The target is 2-isopropylmalate synthase from Methanosarcinales; the sequence used may be a single domain of it.

Target sequence: MGKGSKREQAITLKEVSVMTGNIITPTAAVKAIIDGEEHIEANTGVGPVDAALGTLESMLGERFKVKIRDFKIAAISGGSDALAEVIIGVEDENGRTVTARAAREDIVMASVEAFVTGINRLISIDR

Starting binder, 79 residues: DDDDEPTVTVLEATDRLIHALIEFPPEPAGDRIEIFLYRTPGVRTVPLRVRPNGEERLYRFTIAVDDDGRTLTVTAEKQ

This is the structural model for those sequences.
């Protein structure tokens, strides 16, 4: 009897690139391992965070259907370099919701990490 | 006209994030693109349609990150 009966079948983030600005539609490209397979996708959004999270959601839509329920950004006090904490609610197709968070100097990457953490937590919840 | 190539400034480069700014002349408009790269060593080429000064252009950006994460090179080739 071993502990390897359940592999880490969650999403593993490999690469994220985000381009935004006043002269382009915000765009994100994501490379991730999902179910042991490498996937690469790029999508646009109404903002850089929306583009990045929407790309991740789109990549999962064939295998794991999730929705973003709550999205909050809070400043973390005390640093000379301000940190932003992203708090995100992630809901699966069965209505289960988890809350995940990440803090970074960059809100875009904090959002991506929080979302991935929430997705992975949902996947790891045993039925 | 061809001398009005965009300029690239690296705003932050850490082990986990590279943040860079591409600015398009002329300066009063301040047209720009921000790039955020999360631990993506290697070379990649990104075709991107942009509209600096209202004129649509297609660029091929080559983005190269050194293996130690210290050096970012971004070049732009107008199509």

Everything said here about binding, structures and outcomes alike, comes from computational prediction, and nothing was measured.

## Round 1: I33R + E34V + F36Y

All three mutations fell on the binder's third strand, and together they made a far poorer predicted binder, so the starting design stayed as the template. In it, Ile33 sat against the target's Met19, Ile23 and Ile24. Glu34 and Phe36 paired backbone to backbone with the target's Thr20 and Val18, and the Phe36 ring also rested on Val18 and Asp106. With the replacements, the model no longer placed the binder confidently, so no new contacts can be read. One likely cost is Arg33, whose charge is a poor match for the greasy surface that Ile33 had covered.

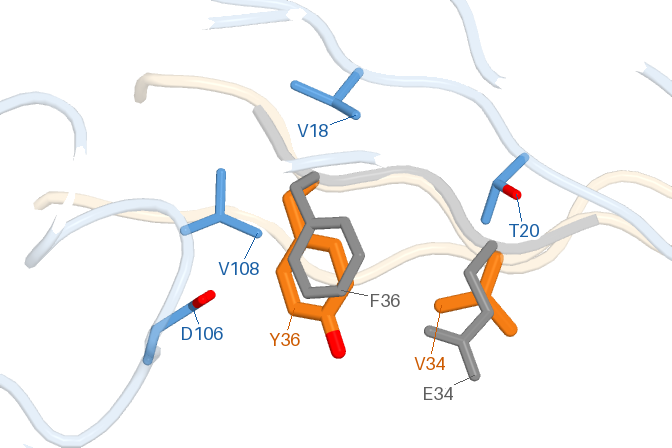
Close-up of F36Y and E34V near the target's Val18, Thr20, Asp106 and Val108, with the old side chains in gray, the new ones in orange and the target in blue. In every panel, a dashed line is a polar contact in that particular model; some don't hold up in repeat predictions, and the text doesn't count them.

## Round 2: D31H + I33L + Y38M

This trio was expected to hurt badly, and the template did not change. Asp31, in the loop before strand 3, had hydrogen-bonded to the target's Asn22 and touched Ile23. Ile33 covered Met19, Ile23 and Ile24. Tyr38, at the far end of the strand, lay against Leu13, Val16 and Met109 while its backbone paired with Val16. The variant's placement was too uncertain to show what His31, Leu33 or Met38 did instead. Losing the aromatic ring at 38 is a plausible part of the harm, but the mutations were not separated.

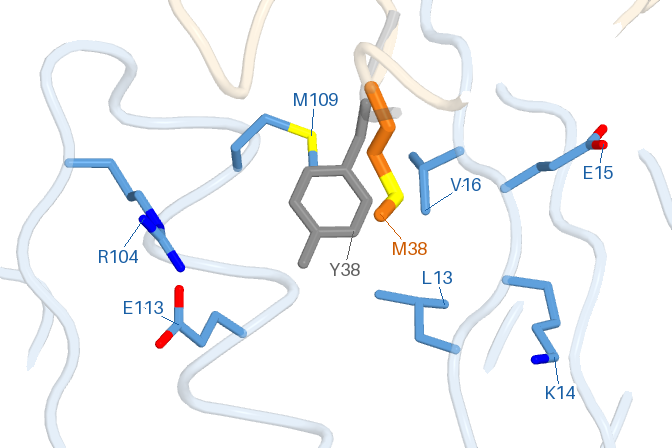
Close-up of Y38M near the target's Leu13, Lys14, Glu15, Val16, Arg104, Met109 and Glu113.

## Round 3: E34Y + P52V

By the score, this pair was far inferior to the template, which was kept. Glu34 had met the target through its backbone, paired with that of Thr20. Pro52, in the loop after strand 4, had only grazed Ile23. Neither Tyr34 nor Val52 could be assigned a dependable contact. A backbone pairing does not in itself demand a particular side chain, so the contacts leave this result unexplained.

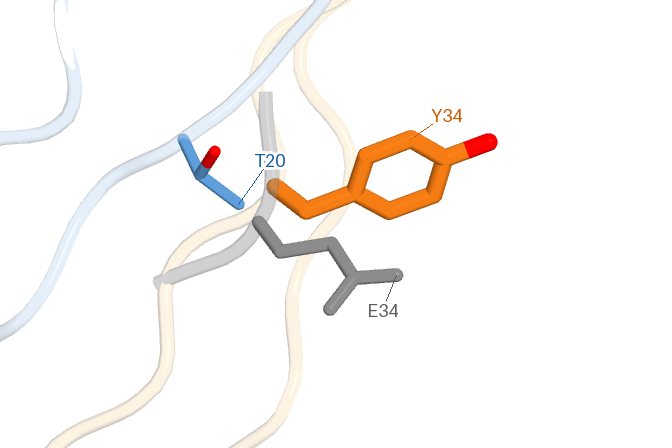
Close-up of E34Y near the target's Thr20.

## Round 4: R32K + F36L

The model rated this double mutant less likely to bind, and neither change was kept. Arg32 sits in the loop leading into strand 3, where its backbone, not its side chain, made the hydrogen bonds to Asn22. Phe36 paired with Val18 through its backbone and set its ring against Val18 and Asp106. Lys32 keeps the positive charge and Leu36 stays greasy, yet the modelled interface lost its definition. Nothing in the contacts shows which mutation mattered.

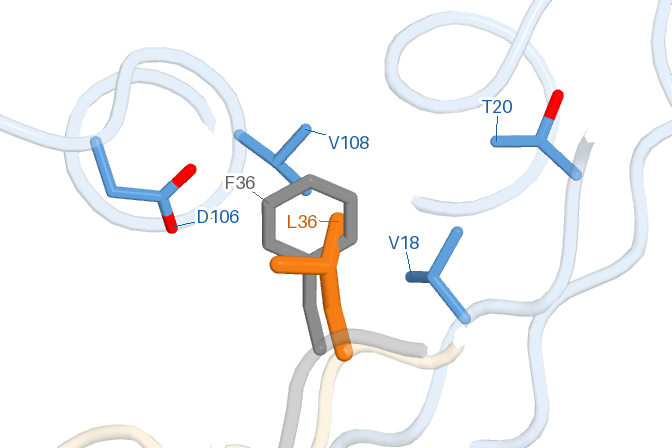
Close-up of F36L near the target's Val18, Thr20, Asp106 and Val108.

## Round 5: L17I + R32K

Again the prediction was harmful, though not drastically so, and the template stood. Leu17, on the binder's second strand, had only brushed the target's Met109, while Arg32 held Asn22 through backbone hydrogen bonds. Both replacements are conservative: Ile17 is as greasy as Leu17, and Lys32 carries the same charge as Arg32. With no trustworthy placement of the variant, the drop has no clear explanation.

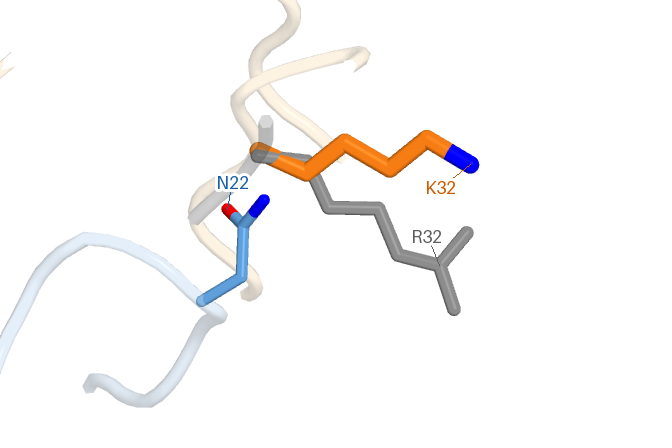
Close-up of R32K near the target's Asn22.

## Round 6: P6L + I35L + V50A

Here the design became a better predicted binder, and all three mutations were carried into a new template. Residue 6 lies in a loop with no steady target contact, before or after. On strand 3, Leu35 kept the packing against Met19 that Ile35 had provided. On strand 4, Ala50 only skimmed Ile23 and Ile24, where Val50 had pressed on Ile24.

Elsewhere, the binder's Leu17 now packed on Met109, Tyr38 on Glu15 and Val46 on Ala29, while Arg32 lost its backbone-to-backbone pairing with Asn22. The added packing may explain the gain, but it cannot be credited to any one mutation.

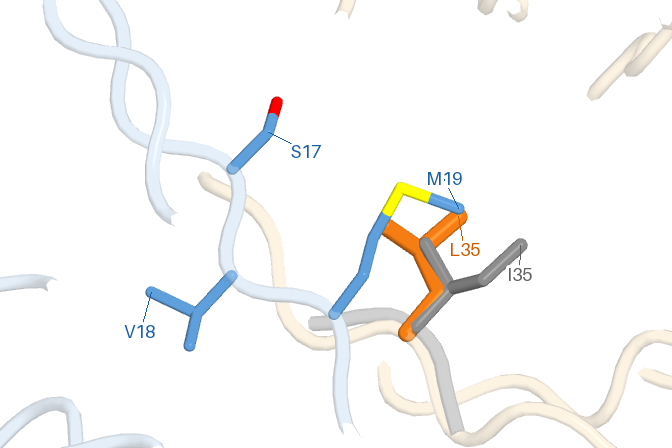
Close-up of I35L near the target's Ser17, Val18 and Met19.

## Round 7: R32V + I33W + A50T

Against the new template, this set was predicted to be severely harmful and was dropped. Arg32 by now made only slight contact with the target's Gly21 and Asn22, and Ala50 was similarly light on Ile23 and Ile24. Ile33 was the substantial contact of the three, covering Met19, Ile23 and Ile24. The model could not settle the variant against the target. Trp is much bulkier than Ile, so crowding at 33 is a reasonable suspicion, though not an isolated cause.

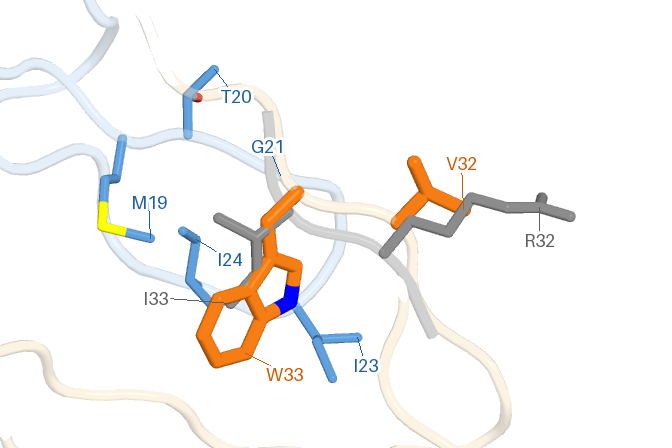
Close-up of I33W and R32V near the target's Met19, Thr20, Gly21, Ile23 and Ile24.

## Round 8: F36Q + E56R

The outcome was a far lower predicted chance of binding, so the template was unchanged. Phe36 had paired its backbone with Val18 and rested its ring on Asp106. Glu56, in a loop, had made only marginal contact with Thr25. No reliable contacts emerged for Gln36 or Arg56. The likelier problem is Gln36, which puts a polar amide where a greasy side chain had been, but E56R came with it.

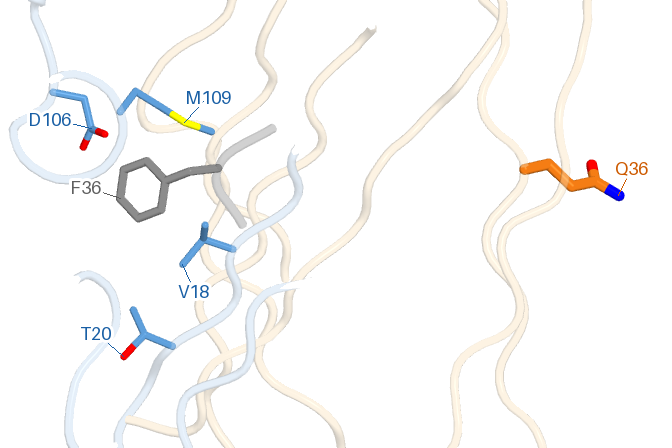
Close-up of F36Q, with the variant laid onto the earlier design's pose, near the target's Val18, Thr20, Asp106 and Met109.

## Round 9: Y38N + R44N

Both mutations were rejected, the pair scoring far below the template. Tyr38 had covered Leu13, Glu15, Val16 and Met109 and paired its backbone with Val16. Arg44, at the start of strand 4, had formed a salt bridge with the target's Glu15. The variant's pose could not be trusted. Asn is smaller than either original and carries no charge to answer Glu15, which probably weakened this end of the interface.

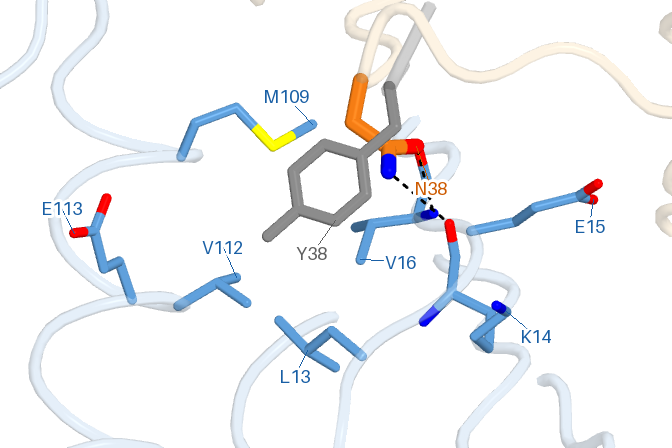
Close-up of Y38N near the target's Leu13, Lys14, Glu15, Val16, Met109, Val112 and Glu113.

## Round 10: E27A + F36L

This pair was predicted to be helpful, and it became the template. Residue 27, in a loop, had no steady contact with the target as Glu or as Ala. Leu36 kept the backbone pairing with Val18 and the packing on Asp106, and added Met109.

Other binder residues shifted too. Thr14 gained a hydrogen bond to Glu105, Leu17 packed on Glu105 and Leu48 on Thr27. In exchange, Tyr38 left Leu13, Phe61 left Met19, and Arg49 lost its backbone pairing with Thr25. F36L had fared worse beside R32K on the earlier template, so its effect seems to depend on its surroundings.

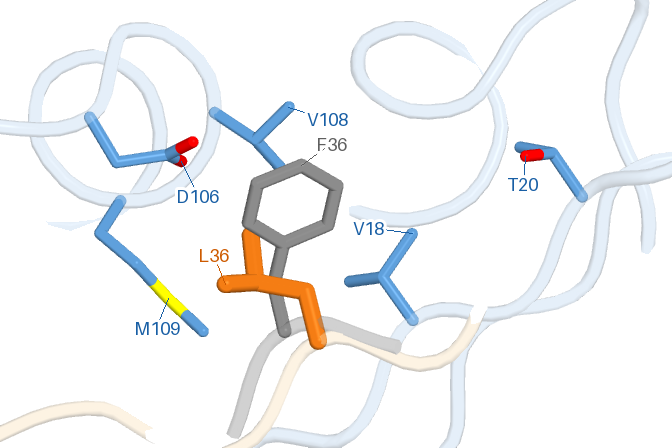
Close-up of F36L near the target's Val18, Thr20, Asp106, Val108 and Met109.

## Round 11: L37I + V46L

Two swaps between greasy side chains gave a poorer predicted binder, and the template held. Ile37, on strand 3, still packed on Ser17, just as Leu37 had. Leu46, on strand 4, still covered Met19 and Ala29, just as Val46 had. The listed contacts are the same before and after, so they do not account for the decline.

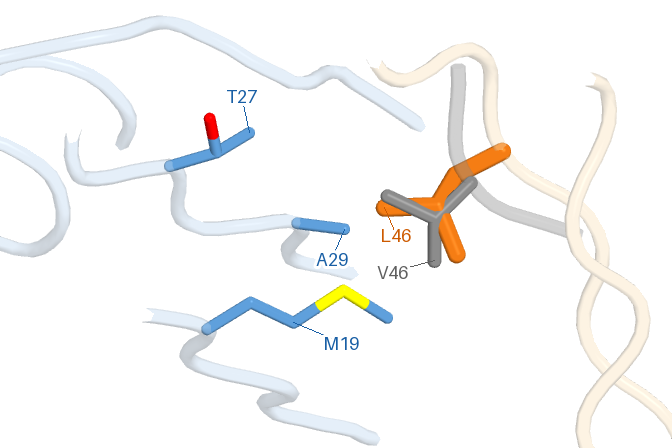
Close-up of V46L near the target's Met19, Thr27 and Ala29.

## Round 12: D3E + A64R

The model judged this version more likely to bind, and both mutations were carried forward. Neither residue 3, near the start of the chain, nor residue 64, on strand 5, touched the target before or after.

The contacts changed elsewhere. Ala27 packed on Ile23, Asp31 hydrogen-bonded to Asn22, and Arg49 regained its backbone pairing with Thr25, while the backbones of Gly30 and Arg32 let go of Asn22. Any benefit from these mutations was therefore probably indirect.

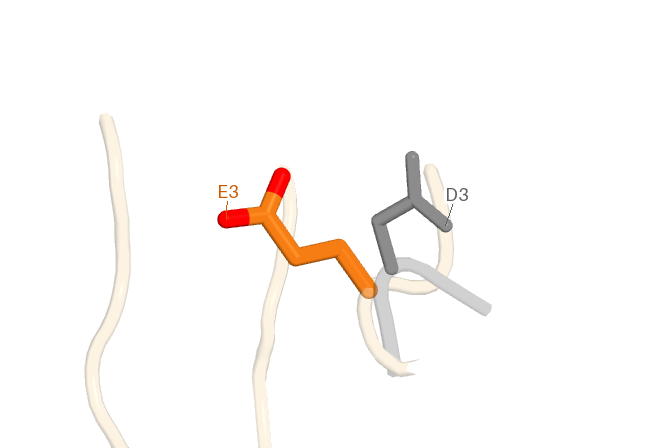
Close-up of D3E, with no target residue close enough to be drawn.

## Round 13: L17F + L48Y

Putting aromatic rings at these two positions was expected to hurt a great deal, and the template remained. Leu17 had packed on Glu105 and Met109. Leu48, on strand 4, had filled the space beside Met19, Ile24 and Thr27. No confident arrangement was found for the variant. Phe and Tyr are both larger than Leu, so a tight fit may have been disturbed.

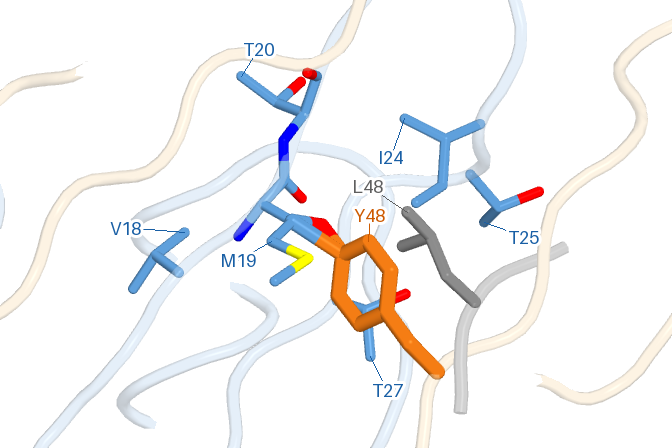
Close-up of L48Y near the target's Val18, Met19, Thr20, Ile24, Thr25 and Thr27.

## Round 14: E34Q + L36M

This pair came out level with the template, predicted to be essentially harmless, and was not adopted. Gln34 and Met36 both kept their backbone pairings, with Thr20 and Val18 respectively. Gln34 lost its packing on Thr20, Met36 kept Asp106 but lost Met109, and Arg51 dropped its hydrogen bond to the backbone of Ile24. Since Gln is uncharged, the negative charge at 34 is probably not essential.

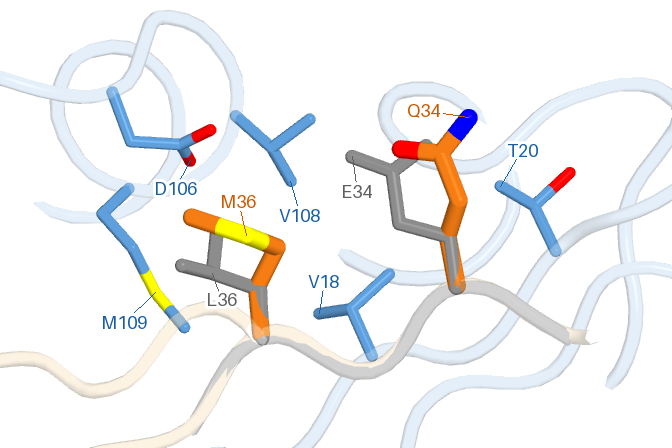
Close-up of L36M and E34Q near the target's Val18, Thr20, Asp106, Val108 and Met109.

## Round 15: L37E + R51E

The score placed this double mutant below the template, which was retained. Glu37 still packed on Ser17 and even gained a hydrogen bond to it. Arg51, in the loop after strand 4, had reached the backbones of Asn22 and Ile24 with its side chain. Glu51 lost those bonds and the packing on Ile24, keeping only its backbone pairing and packing with Ile23.

The backbones of Gly30 and Arg32 regained Asn22, but Ala27, Asp31 and Leu36 lost contacts with Ile23, Asn22 and Met109. Loss of the Arg51 side-chain bonds may have outweighed the gains.

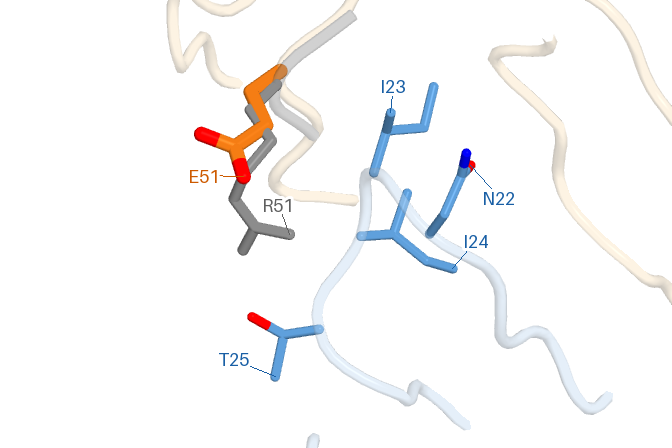
Close-up of R51E near the target's Asn22, Ile23, Ile24 and Thr25.

## Round 16: L17D + L37F + L48F

These mutations made binding far less likely, by the model, and none was kept. Asp17 formed a salt bridge with Arg104 and still touched Met109, but left Glu105. Phe37 stayed on Ser17. Phe48 held Met19 and Ile24 but lost Thr27.

Arg32's backbone regained Asn22 and Ala50 packed on Ile23, while Thr14, Ala27 and Asp31 lost their contacts with Glu105, Ile23 and Asn22. The new salt bridge evidently did not make up for the rest, perhaps because Asp17 also brings negative charge near Glu105.

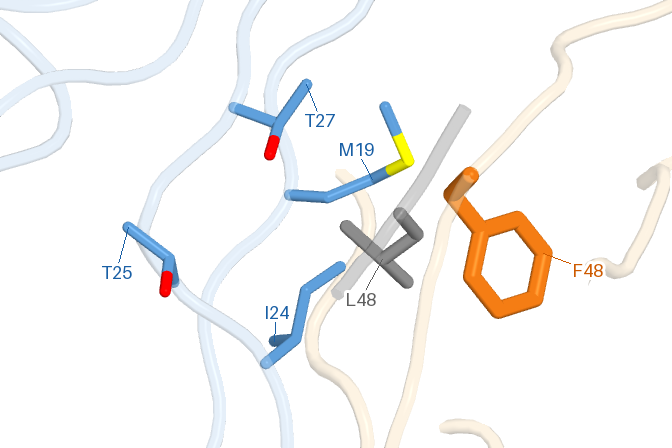
Close-up of L48F near the target's Met19, Ile24, Thr25 and Thr27.

## The design that stood at the end

The best design was the template from round 12, carrying D3E, P6L, E27A, I35L, F36L, V50A and A64R. It was far superior to the start by the score, with a confidently modelled interface.

Final binder: DDEDELTVTVLEATDRLIHALIEFPPAPAGDRIELLLYRTPGVRTVPLRARPNGEERLYRFTIRVDDDGRTLTVTAEKQ

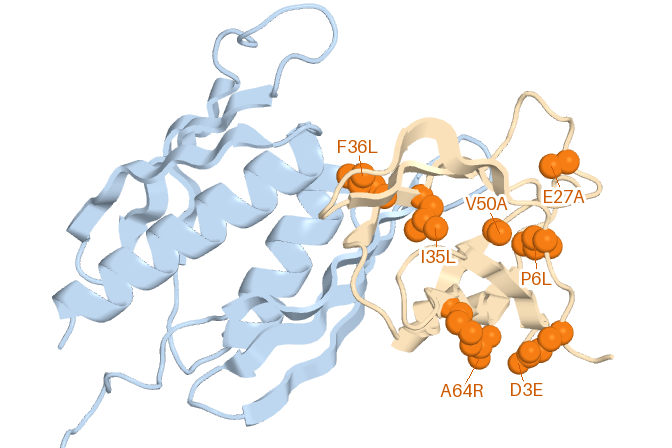
The whole final complex, with the target in pale blue, the binder in pale orange and the side chains that differ from the start as orange spheres.

## What this target favors in a binder

Every round combined mutations, so these preferences belong to positions seen in company, not to proven single effects.

The predictions favor a binder strand that pairs with the target's strand from Val16 to Thr20, through the backbones of residues 34, 36 and 38. Along it, Ile33 suits the greasy patch of Met19, Ile23 and Ile24; Arg, Leu and Trp all appeared in losing sets. Position 36 favors a flexible greasy side chain: Leu was carried forward, Met came out level, and Tyr and Gln fell in losing sets. Tyr38 is best left aromatic, and Leu37 was never improved upon. Position 34 seems to accept Glu or Gln, but not Val or Tyr.

On the neighboring strand, Leu48 and Val46 cover Met19 and Thr27, and larger side chains there coincided with losses. Arg44 answers Glu15 with opposite charge, and Arg51 reaches the backbones of Asn22 and Ile24. Leu17 is favored beside Met109 and Glu105, where Ile, Phe and Asp all did worse in combination.

The things to avoid are charged or polar groups on the greasy patch, bulky rings in place of Leu48 or Ile33, and acidic residues where Arg meets the target. Even mild swaps deserve caution, since several lost ground for reasons the contacts do not reveal.